# Side-chain requirements for an antibody Fv against a ParE-like toxin

A binder at this site had to cover exposed hydrocarbon while satisfying the charged and polar groups around it. The target, a ParE-like toxin domain-containing protein from Enterobacterales, presented a nonpolar N-terminal strand, a helical face mixing aromatic and polar side chains, and a largely basic loop. An antibody Fv was altered by successive swaps, each trial being compared with the working design, the best one up to that point. All structures and effects described here were computed rather than measured, and rest on how a structure prediction model rated the interface.

Target sequence: MLIVTSHANENVINRSFSMLSEYYDGKKVYQVIKPKHYLSIHVSLRWRLLSKDKGHRWVLMTHERYNKQIKF

Starting Fv: VH: EVQLVQSGAEVKKPGSSVKVSCKASGYTFTDSIISWVRQAPGQGLEWMGEINPEIGRTYYAQKFQGRVTITADESTSTAYMELSSLRSEDTAVYYCARQDIYSPINGLYWGQGTLVTVSS VL: NFMLTQPHSVSESPGKTVTISCTRSSGSSGGYFVQWYQQRPGSAPTTVIYRNSHRPSGVPDRFSGSIDSSSNSASLTISGLKTEDEADYYCQSNPLSSPDIVFGGGTKLTVL

Co-folded model of the target and the binder:
Amino acid sequence: MLIVTSHANENVINRSFSMLSEYYDGKKVYQVIKPKHYLSIHVSLRWRLLSKDKGHRWVLMTHERYNKQIKF
Amino acid sequence: EVQLVQSGAEVKKPGSSVKVSCKASGYTFTDSIISWVRQAPGQGLEWMGEINPEIGRTYYAQKFQGRVTITADESTSTAYMELSSLRSEDTAVYYCARQDIYSPINGLYWGQGTLVTVSS
Amino acid sequence: NFMLTQPHSVSESPGKTVTISCTRSSGSSGGYFVQWYQQRPGSAPTTVIYRNSHRPSGVPDRFSGSIDSSSNSASLTISGLKTEDEADYYCQSNPLSSPDIVFGGGTKLTVL
């Protein structure tokens, strides 16, 4: 499931769905973020996908917001 | 074999509450989100809410905010949906459904349904 | 409000092809995931298509799905229609602004 929390353009949204489709196909497009073991996908320079629940929910956010969120 | 087995049909009076159970088997209970969906007679499917059993996080559809409570008991692999302040419009078949995103067969796996009838 | 609109009913003859549309409400843009469920009378729904075009194991390849993001449209196509395909069909997706699961109103398929 994808949630968008800011004004991402259509190209970023499309890229996000493409990368999530690869994730669901079992491809390792993600990184594990320690110590909390969050999942992260690099969409572009400024955009990240973050899951705090083992890939059930993905939140698309700016890199700046992502850096704050991985600390919680 | 993956199964979701729901509690039996119930007849309720307006103003009361109902609690439907959904016992999961054949998979690791905490690996999937459980959704609750209802269907009034002759009508379409309506999503009510969900729970992530691993962390206990719930999310409810706005229409049911304040009336629905979804819970899970890991020790029995059972999810519950409680709907309060029942009205005749709440007469429906209530389904639990398993959502697993790690399987190539994504989408919902459905329980058999529980008929709840609300009548005077 | 995010909505999915389906035709109320469609019909076609055995052996023919039918397409059921699912239109996402205006104001949405970009890609999205659509699931399709079949529900026979008296039964729980079952998944026939997930993530736009994928079939679960056991679903015949005469069931196919597609999306067209530019028209906010998804389609379920059933070729080689059989009388056993007579059922209600629901599309399902999610808005980008919330974790809600949204169903279309359902389409009754009649096989004449």
């Amino acid at each position: 499931m994808l949630i968008v929390t800011s004004h991402a353009n259509e190209n970023v949204i499309n890229r996000s769905f493409s990368m999530l489709s690869e994730y669901y196909d079992g491809k390792k497009v993600y990184q594990v973020i320690k110590p909390k073991h969050y999942l992260s996908i690099h969409v572009s320079l400024r955009w990240r996908l973050l899951s705090k629940d083992k890939g059930h929910r993905w939140v698309l956010m700016t890199h700046e917001r992502y850096n704050k969120q991985i600390k919680f | 074999e993956v199964q979701l087995v729901q509690s039996g049909a119930e007849v309720k009076k307006p103003g009361s509450s109902v609690k439907v159970s959904c016992k999961a088997s054949g998979y690791t209970f905490t690996d999937s989100i459980i959704s609750w969906v209802r269907q009034a007679p002759g009508q379409g499917l309506e999503w009510m809410g969900e729970i992530n059993p691993e962390i206990g996080r719930t999310y409810y559809a706005q229409k049911f905010q304040g009336r629905v409570t979804i819970t899970a008991d890991e020790s029995t692999s059972t999810a519950y949906m409680e709907l309060s302040s029942l009205r005749s419009e709440d007469t429906a078949v209530y389904y639990c459904a398993r959502q697993d995103i790690y399987s190539p067969i994504n989408g919902l796996y459905w329980g058999q349904g529980t008929l709840v009838t609300v009548s005077s | 409000n995010f909505m999915l609109t389906q035709p109320h009913s469609v019909s076609e003859s055995p052996g023919k092809t039918v397409t059921i549309s699912c239109t996402r409400s205006s104001g949405s843009s970009g890609g999205y995931f659509v699931q399709w469920y079949q529900q026979r009378p008296g039964s729980a729904p079952t998944t026939v298509i997930y993530r736009n075009s994928h079939r679960p194991s056991g679903v015949p390849d005469r069931f196919s799905g597609s999306i067209d993001s530019s028209s906010n449209s998804a389609s379920l196509t059933i070729s080689g229609l059989k009388t056993e395909d007579e059922a209600d069909y629901y599309c399902q997706s999610n808005p980008l602004s919330s974790p809600d699961i949204v169903f279309g109103g359902g389409t009754k398929l009649t096989v004449l």

Numbering runs sequentially along each chain and follows no antibody scheme. Binder residues carry the prefix VH or VL.

## The helical face and the N-terminal strand

Trial 1 made the swap VL R51A in the starting design, and predicted binding was far weaker. The CDR-L2 arginine had formed a salt bridge with target D25, hydrogen-bonded to target S21 and lain against target Y24. With alanine, the model could not place the Fv reliably. A methyl group offers neither the reach nor the charge of arginine, which probably explained the loss.

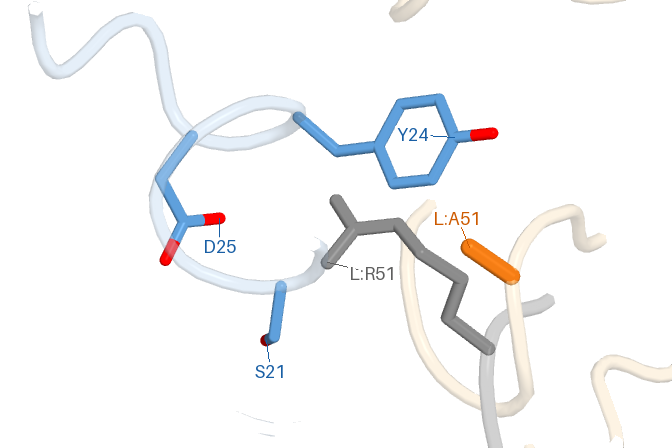
VL R51A beside target S21, Y24 and D25, with the old side chain in gray, the new one in orange and target residues in blue. The close-ups each come from a single predicted structure, whose polar contacts are dashed; only those that persist from model to model count as bonds in the text.

In trial 2, VL G30E gave a variant that was expected to be a weaker binder. The CDR-L1 glycine had only grazed target E10 and N14, whereas glutamate rested against target E10 and I13. VL S29 gained a hydrogen bond to target E10, and the backbone of VH D31 lost one to target H56. Bringing like charges together may have cost more than the added packing returned.

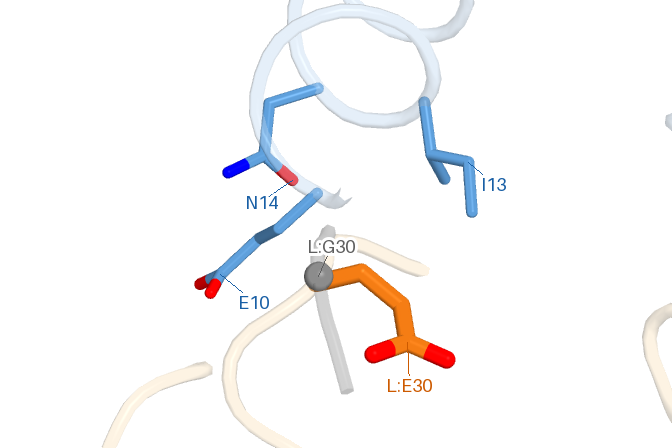
VL G30E with target E10, I13 and N14.

Trial 3 tested VL L96Y, which weakened predicted binding greatly. This CDR-L3 leucine had nestled among target L2, V4, I13 and F17, where strand meets helix, while its main chain hydrogen-bonded to that of target V4. No dependable arrangement emerged for the variant. Tyrosine was plausibly too long and rigid for this nonpolar recess, and a poor fit could also have disturbed the backbone pairing.

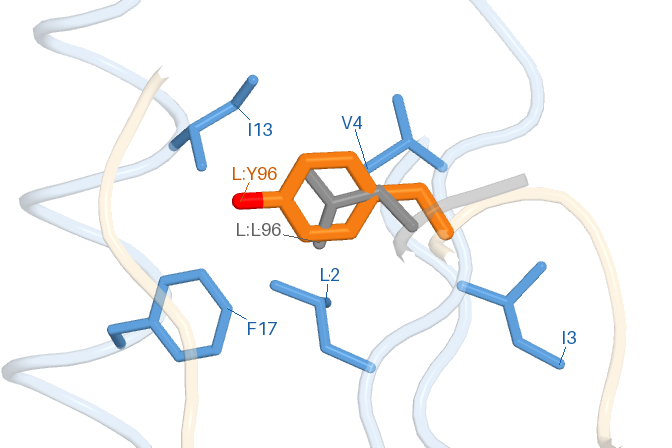
VL L96Y with target L2, I3, V4, I13 and F17.

## The basic loop and the CDR3 loops

Trial 4 combined VH D31H, VH E54T and VL S29Y, and the product was expected to be a much weaker binder. Previously, the backbone of VH D31 had hydrogen-bonded to target H56, VH E54 had formed a salt bridge with target K54, and VL S29 had lain at the fringe of target E10. The new complex was too uncertain to interpret. Removing acidic groups opposite a basic loop was one possible cause, and added bulk in CDR-L1 another.

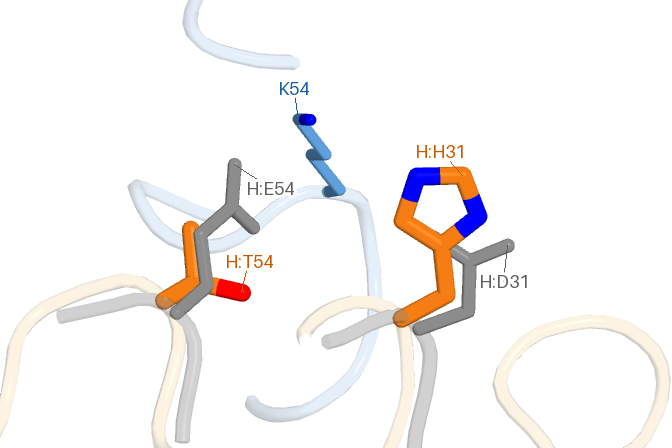
VH D31H and VH E54T near target K54, with the variant superimposed on the earlier design's pose.

With VH I33V and VH E54D in trial 5, predicted binding was stronger. Each swap shortened a side chain by one carbon and preserved its character. The CDR-H1 valine still lay against target H56, and the CDR-H2 aspartate kept the salt bridge to target K54, though without the packing that glutamate had supplied. Shorter groups may have accommodated the target loop more easily, but their contributions could not be separated. Both swaps entered the working design.

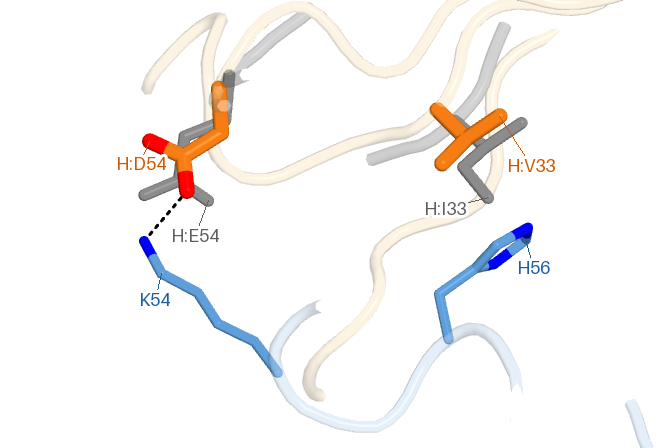
VH I33V and VH E54D with target K54 and H56.

Trial 6 paired VH I101L with VL P95G and gave far weaker predicted binding. The CDR-H3 isoleucine had leaned on target H56, while the CDR-L3 proline had made only glancing contact with target L2. The variant could not be docked with any certainty. Because the proline directly preceded VL L96, a flexible glycine might have loosened the segment that pairs with the target strand, although neither swap was tested alone.

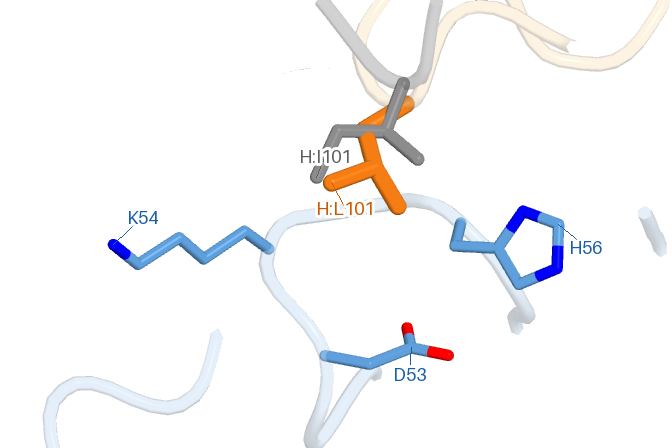
VH I101L with target D53, K54 and H56.

Trial 7 applied VH I101L, VL G31W and VL P95G, and this variant was also expected to bind far more weakly than the working design. Alongside the contacts just described, the backbone of VL G31 had hydrogen-bonded to target N14. Again the model settled on no clear binding mode. Tryptophan did not rescue the other swaps, and its own effect could not be judged here.

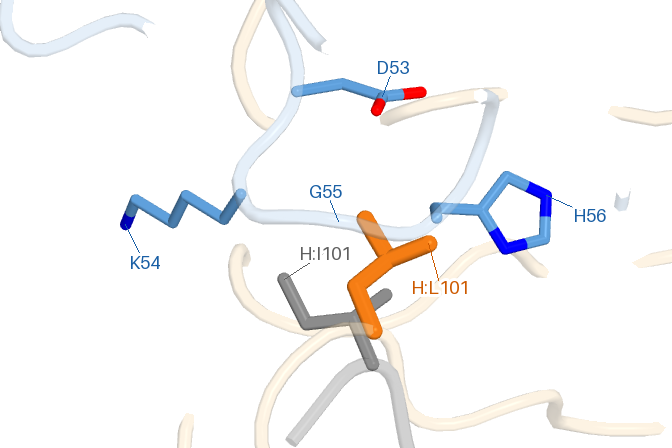
VH I101L near target D53, K54, G55 and H56, with the variant overlaid on the earlier design's pose.

In trial 8, VH L108D strengthened predicted binding. Neither leucine nor aspartate at this CDR-H3 position touched the target consistently. Elsewhere, VH S103 gained a hydrogen bond to the backbone of target Y24, VL S29 gained one to target E10, and VL I101 came to rest on target M1. The effect thus appeared indirect, perhaps arising from the shape of CDR-H3 or the fit between VH and VL. The aspartate was carried forward.

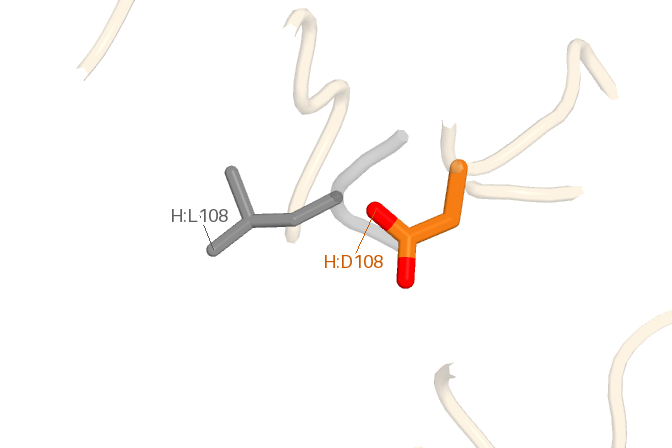
VH L108D, with the old binder laid onto the new pose and no target residue near enough to be drawn.

## Charge pairs and the aromatic surface

Trial 9 introduced VH E50A with VL R51K, and predicted binding was much weaker. In the working design, VH E50 of CDR-H2 had formed a salt bridge with target R57, and VL R51 had paired with target D25 while lying against target Y24. The variant had no trustworthy placement. Alanine removed a charge outright, whereas lysine kept its charge but lacked the flat guanidinium group that suits an aromatic neighbor. Either change could have been responsible.

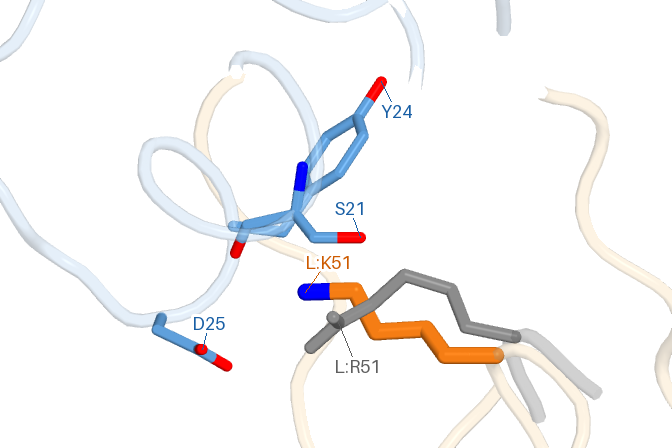
VL R51K near target S21, Y24 and D25, with the variant superimposed on the earlier design's pose.

Trial 10 examined VL G31W alone, and predicted binding was essentially unchanged. The backbone hydrogen bond to target N14 persisted, and the indole now covered target N14 and F17. VL L96 picked up packing with target L2, but the hydrogen bonds from VH S103 to target Y24 and from VL S29 to target E10 disappeared. Gains and losses may have cancelled, and the swap was not adopted from this trial.

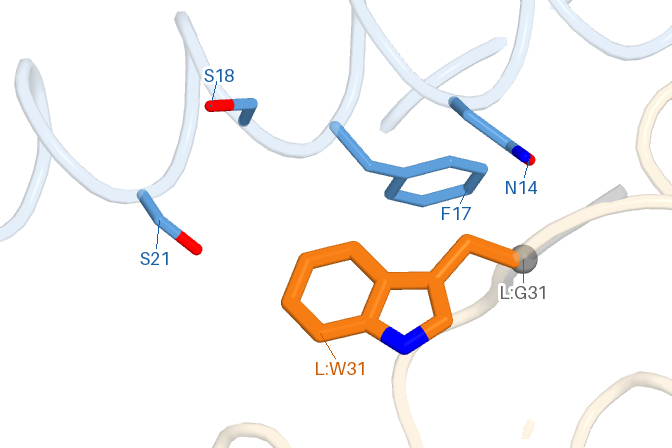
VL G31W with target N14, F17, S18 and S21.

Trial 11 brought together VH I101L, VL G31W and VL P99V, and the result was expected to be a stronger binder. Tryptophan again added packing against target N14 and F17 while preserving the backbone hydrogen bond. VL V99 kept the main-chain hydrogen bond that proline had made to target R57, VH position 101 had no persistent contact before or after, and VL S29 lost its bond to target E10.

Since tryptophan alone had been neutral, the gain presumably needed one or both of the other swaps, though the contacts did not show how. All three joined the working design. The tolerance of VH I101L here also pointed to VL P95G as the likelier problem in trials 6 and 7.

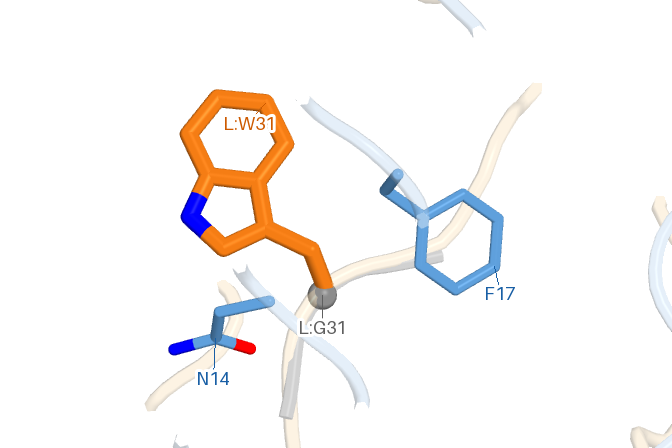
VL G31W with target N14 and F17.

## CDR-H2 and the charged flanks

In trial 12, VH R57S and VH Y59G made predicted binding weaker. The binder's arginine had only brushed target K52, and serine made no lasting contact. The tyrosine had packed against target R57, which glycine scarcely reached. VL V99 also exchanged its backbone hydrogen bond to target R57 for packing. Loss of the ring beside that arginine seemed the simplest explanation, but the swaps were not separated.

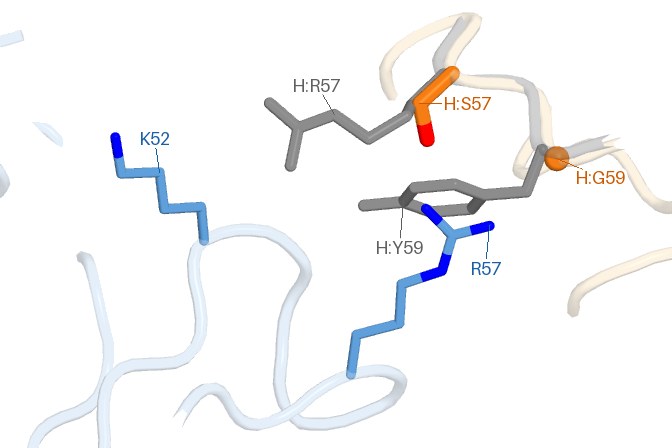
VH Y59G and VH R57S with target K52 and R57.

Trial 13 made the swaps VH D54Q and VL D100Q, yielding a variant expected to be a weaker binder. VH Q54 still lay against target K54 but could not form a salt bridge, and VL Q100 gave up a marginal contact with target M1. Hydrogen bonds from VH E50 to target H56 and from VL V99 to target R57 were lost, although the valine gained packing with target I3 and R57. The result fitted a preference for an acid opposite target K54 without proving it.

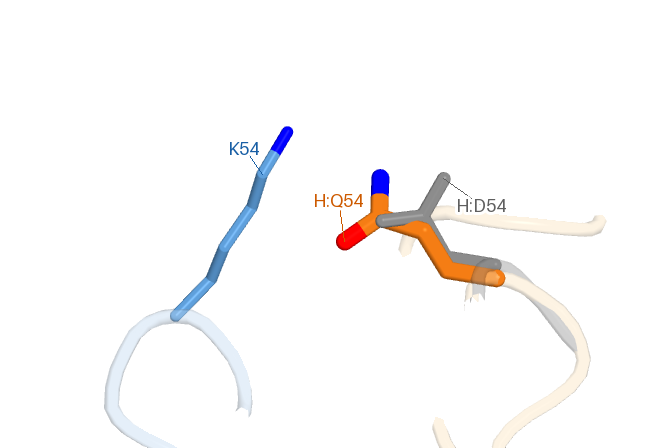
VH D54Q with target K54.

For trial 14, which combined VH E50I, VH I55Y and VL R51H, predicted binding was far weaker. VH E50 had engaged target H56 and R57, VH I55 had rested on target D53, and VL R51 had held target S21, Y24 and D25. The model found no convincing complex. Isoleucine cannot form a salt bridge, and histidine is short and mostly neutral, so charge pairing was probably lost on both flanks. The part played by tyrosine remained unknown.

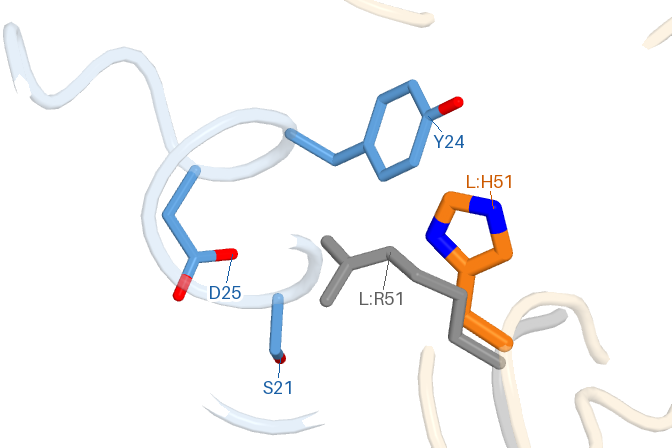
VL R51H near target S21, Y24 and D25, with the variant overlaid on the earlier design's pose.

## The VL loops along the helix

Trial 15 tested VL Y32S, and predicted binding was weaker. Tyrosine had merely skimmed target F17, while serine made a new hydrogen bond to the backbone of target L2, and VL V99 gained packing with target I3. However, the adjacent VL W31 lost its hydrogen bond to target N14 and its packing on target N14 and F17. The tyrosine may therefore have served mainly to hold CDR-L1 in position.

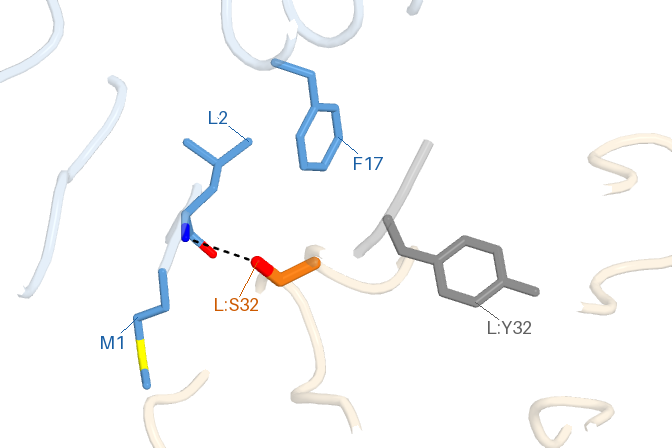
VL Y32S near target M1, L2 and F17, with the old binder laid onto the new pose.

Trial 16 comprised VL S29I, VL W31N and VL D100P, and the variant was expected to be a much weaker binder. Of the replaced residues, only tryptophan had made substantial contact, with target N14 and F17. The serine had bordered target E10 and I13, and the aspartate target M1. The new orientation was unresolved, leaving both lost aromatic packing and altered loop shapes as possible causes.

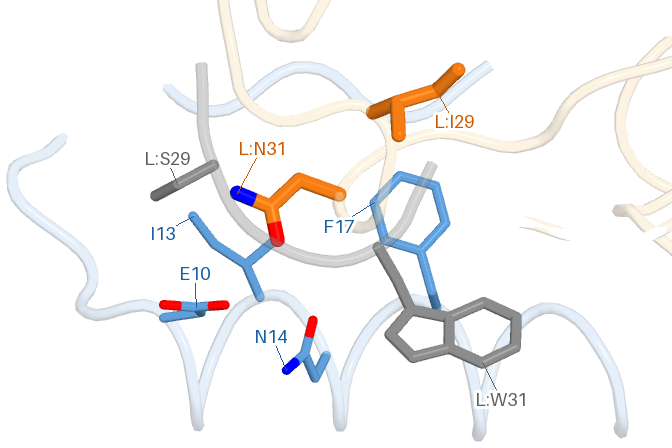
VL W31N and VL S29I with target E10, I13, N14 and F17.

In trial 17, VL S29I by itself made predicted binding far weaker. Isoleucine did not maintain even the light contact of serine with target E10 and I13. VL W31 shifted from target N14 toward those residues, losing its backbone hydrogen bond, and VL F33 came away from target L20. A new hydrogen bond from VH N52 to the backbone of target D53 evidently did not compensate. The branched side chain probably rearranged CDR-L1, and this swap could have sufficed to explain trial 16.

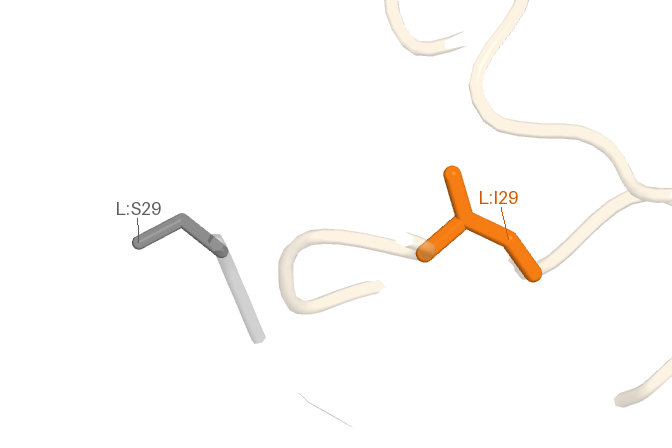
VL S29I, with the old binder superimposed on the new pose and no target residue close enough to appear.

Trial 18 introduced VL H54R, which left predicted binding about the same. The CDR-L2 histidine had hardly reached target D25, whereas arginine formed a salt bridge with it. That carboxylate already had a partner in VL R51, so a further cation may have added little. The working design was left as it stood.

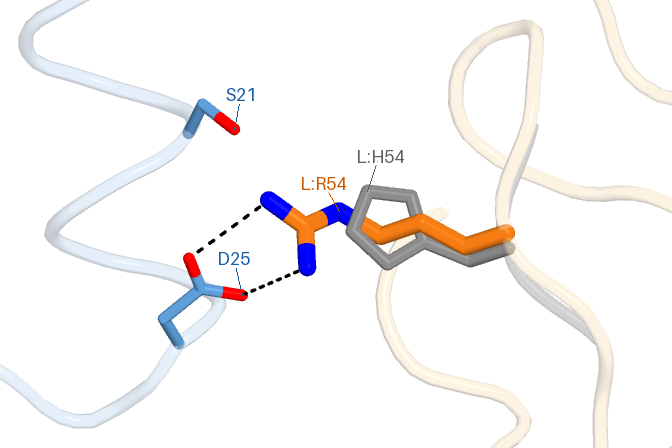
VL H54R with target S21 and D25.

## The interface as a whole

The best design overall came from trial 11 and was expected to be a far stronger binder than the starting Fv. It carried VH I33V, VH E54D, VH I101L, VH L108D, VL G31W and VL P99V, and its interface was modelled with confidence.

Final Fv: VH: EVQLVQSGAEVKKPGSSVKVSCKASGYTFTDSVISWVRQAPGQGLEWMGEINPDIGRTYYAQKFQGRVTITADESTSTAYMELSSLRSEDTAVYYCARQDLYSPINGDYWGQGTLVTVSS VL: NFMLTQPHSVSESPGKTVTISCTRSSGSSGWYFVQWYQQRPGSAPTTVIYRNSHRPSGVPDRFSGSIDSSSNSASLTISGLKTEDEADYYCQSNPLSSVDIVFGGGTKLTVL

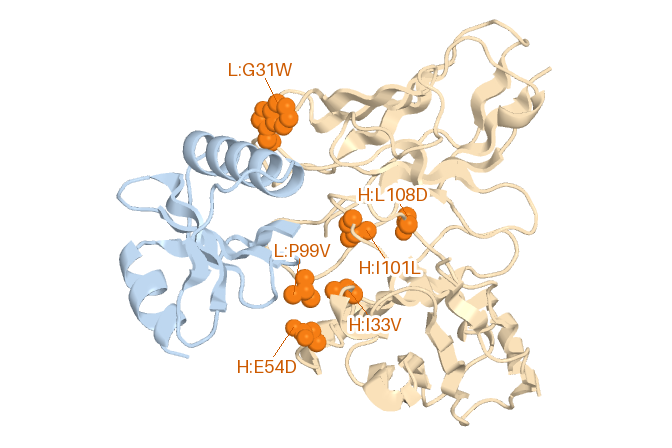
The whole final complex, with the target in pale blue, the binder in pale orange and side chains that differ from the start as orange spheres.

The predictions favored a hydrophobic center flanked by complementary charges. The clearest requirements were leucine at VL 96, fitting between the target's strand and helix while pairing with the backbone of target V4, and arginine at VL 51, spanning target S21, Y24 and D25. The aromatic rings of VL W31, VL F33 and VH Y102 covered the helical face, although the tryptophan was neutral alone and the others were never varied. Around the basic loop, combined swaps suggested keeping acids at VH 50 and VH 54 for target R57 and K54, a small nonpolar group at VH 33 for target H56, and a ring at VH 59.

The predictions also favored residues with little direct contact, namely serine at VL 29, tyrosine at VL 32, aspartate at VH 108 and probably proline at VL 95. They argued against tyrosine at VL 96, truncation of VL R51, glutamate at VL 30 beside target E10, and neutralizing the acids that faced the basic loop. A new hydrogen bond or salt bridge did not by itself ensure stronger predicted binding, especially when it came at the expense of the fit of CDR-L1 against the helix.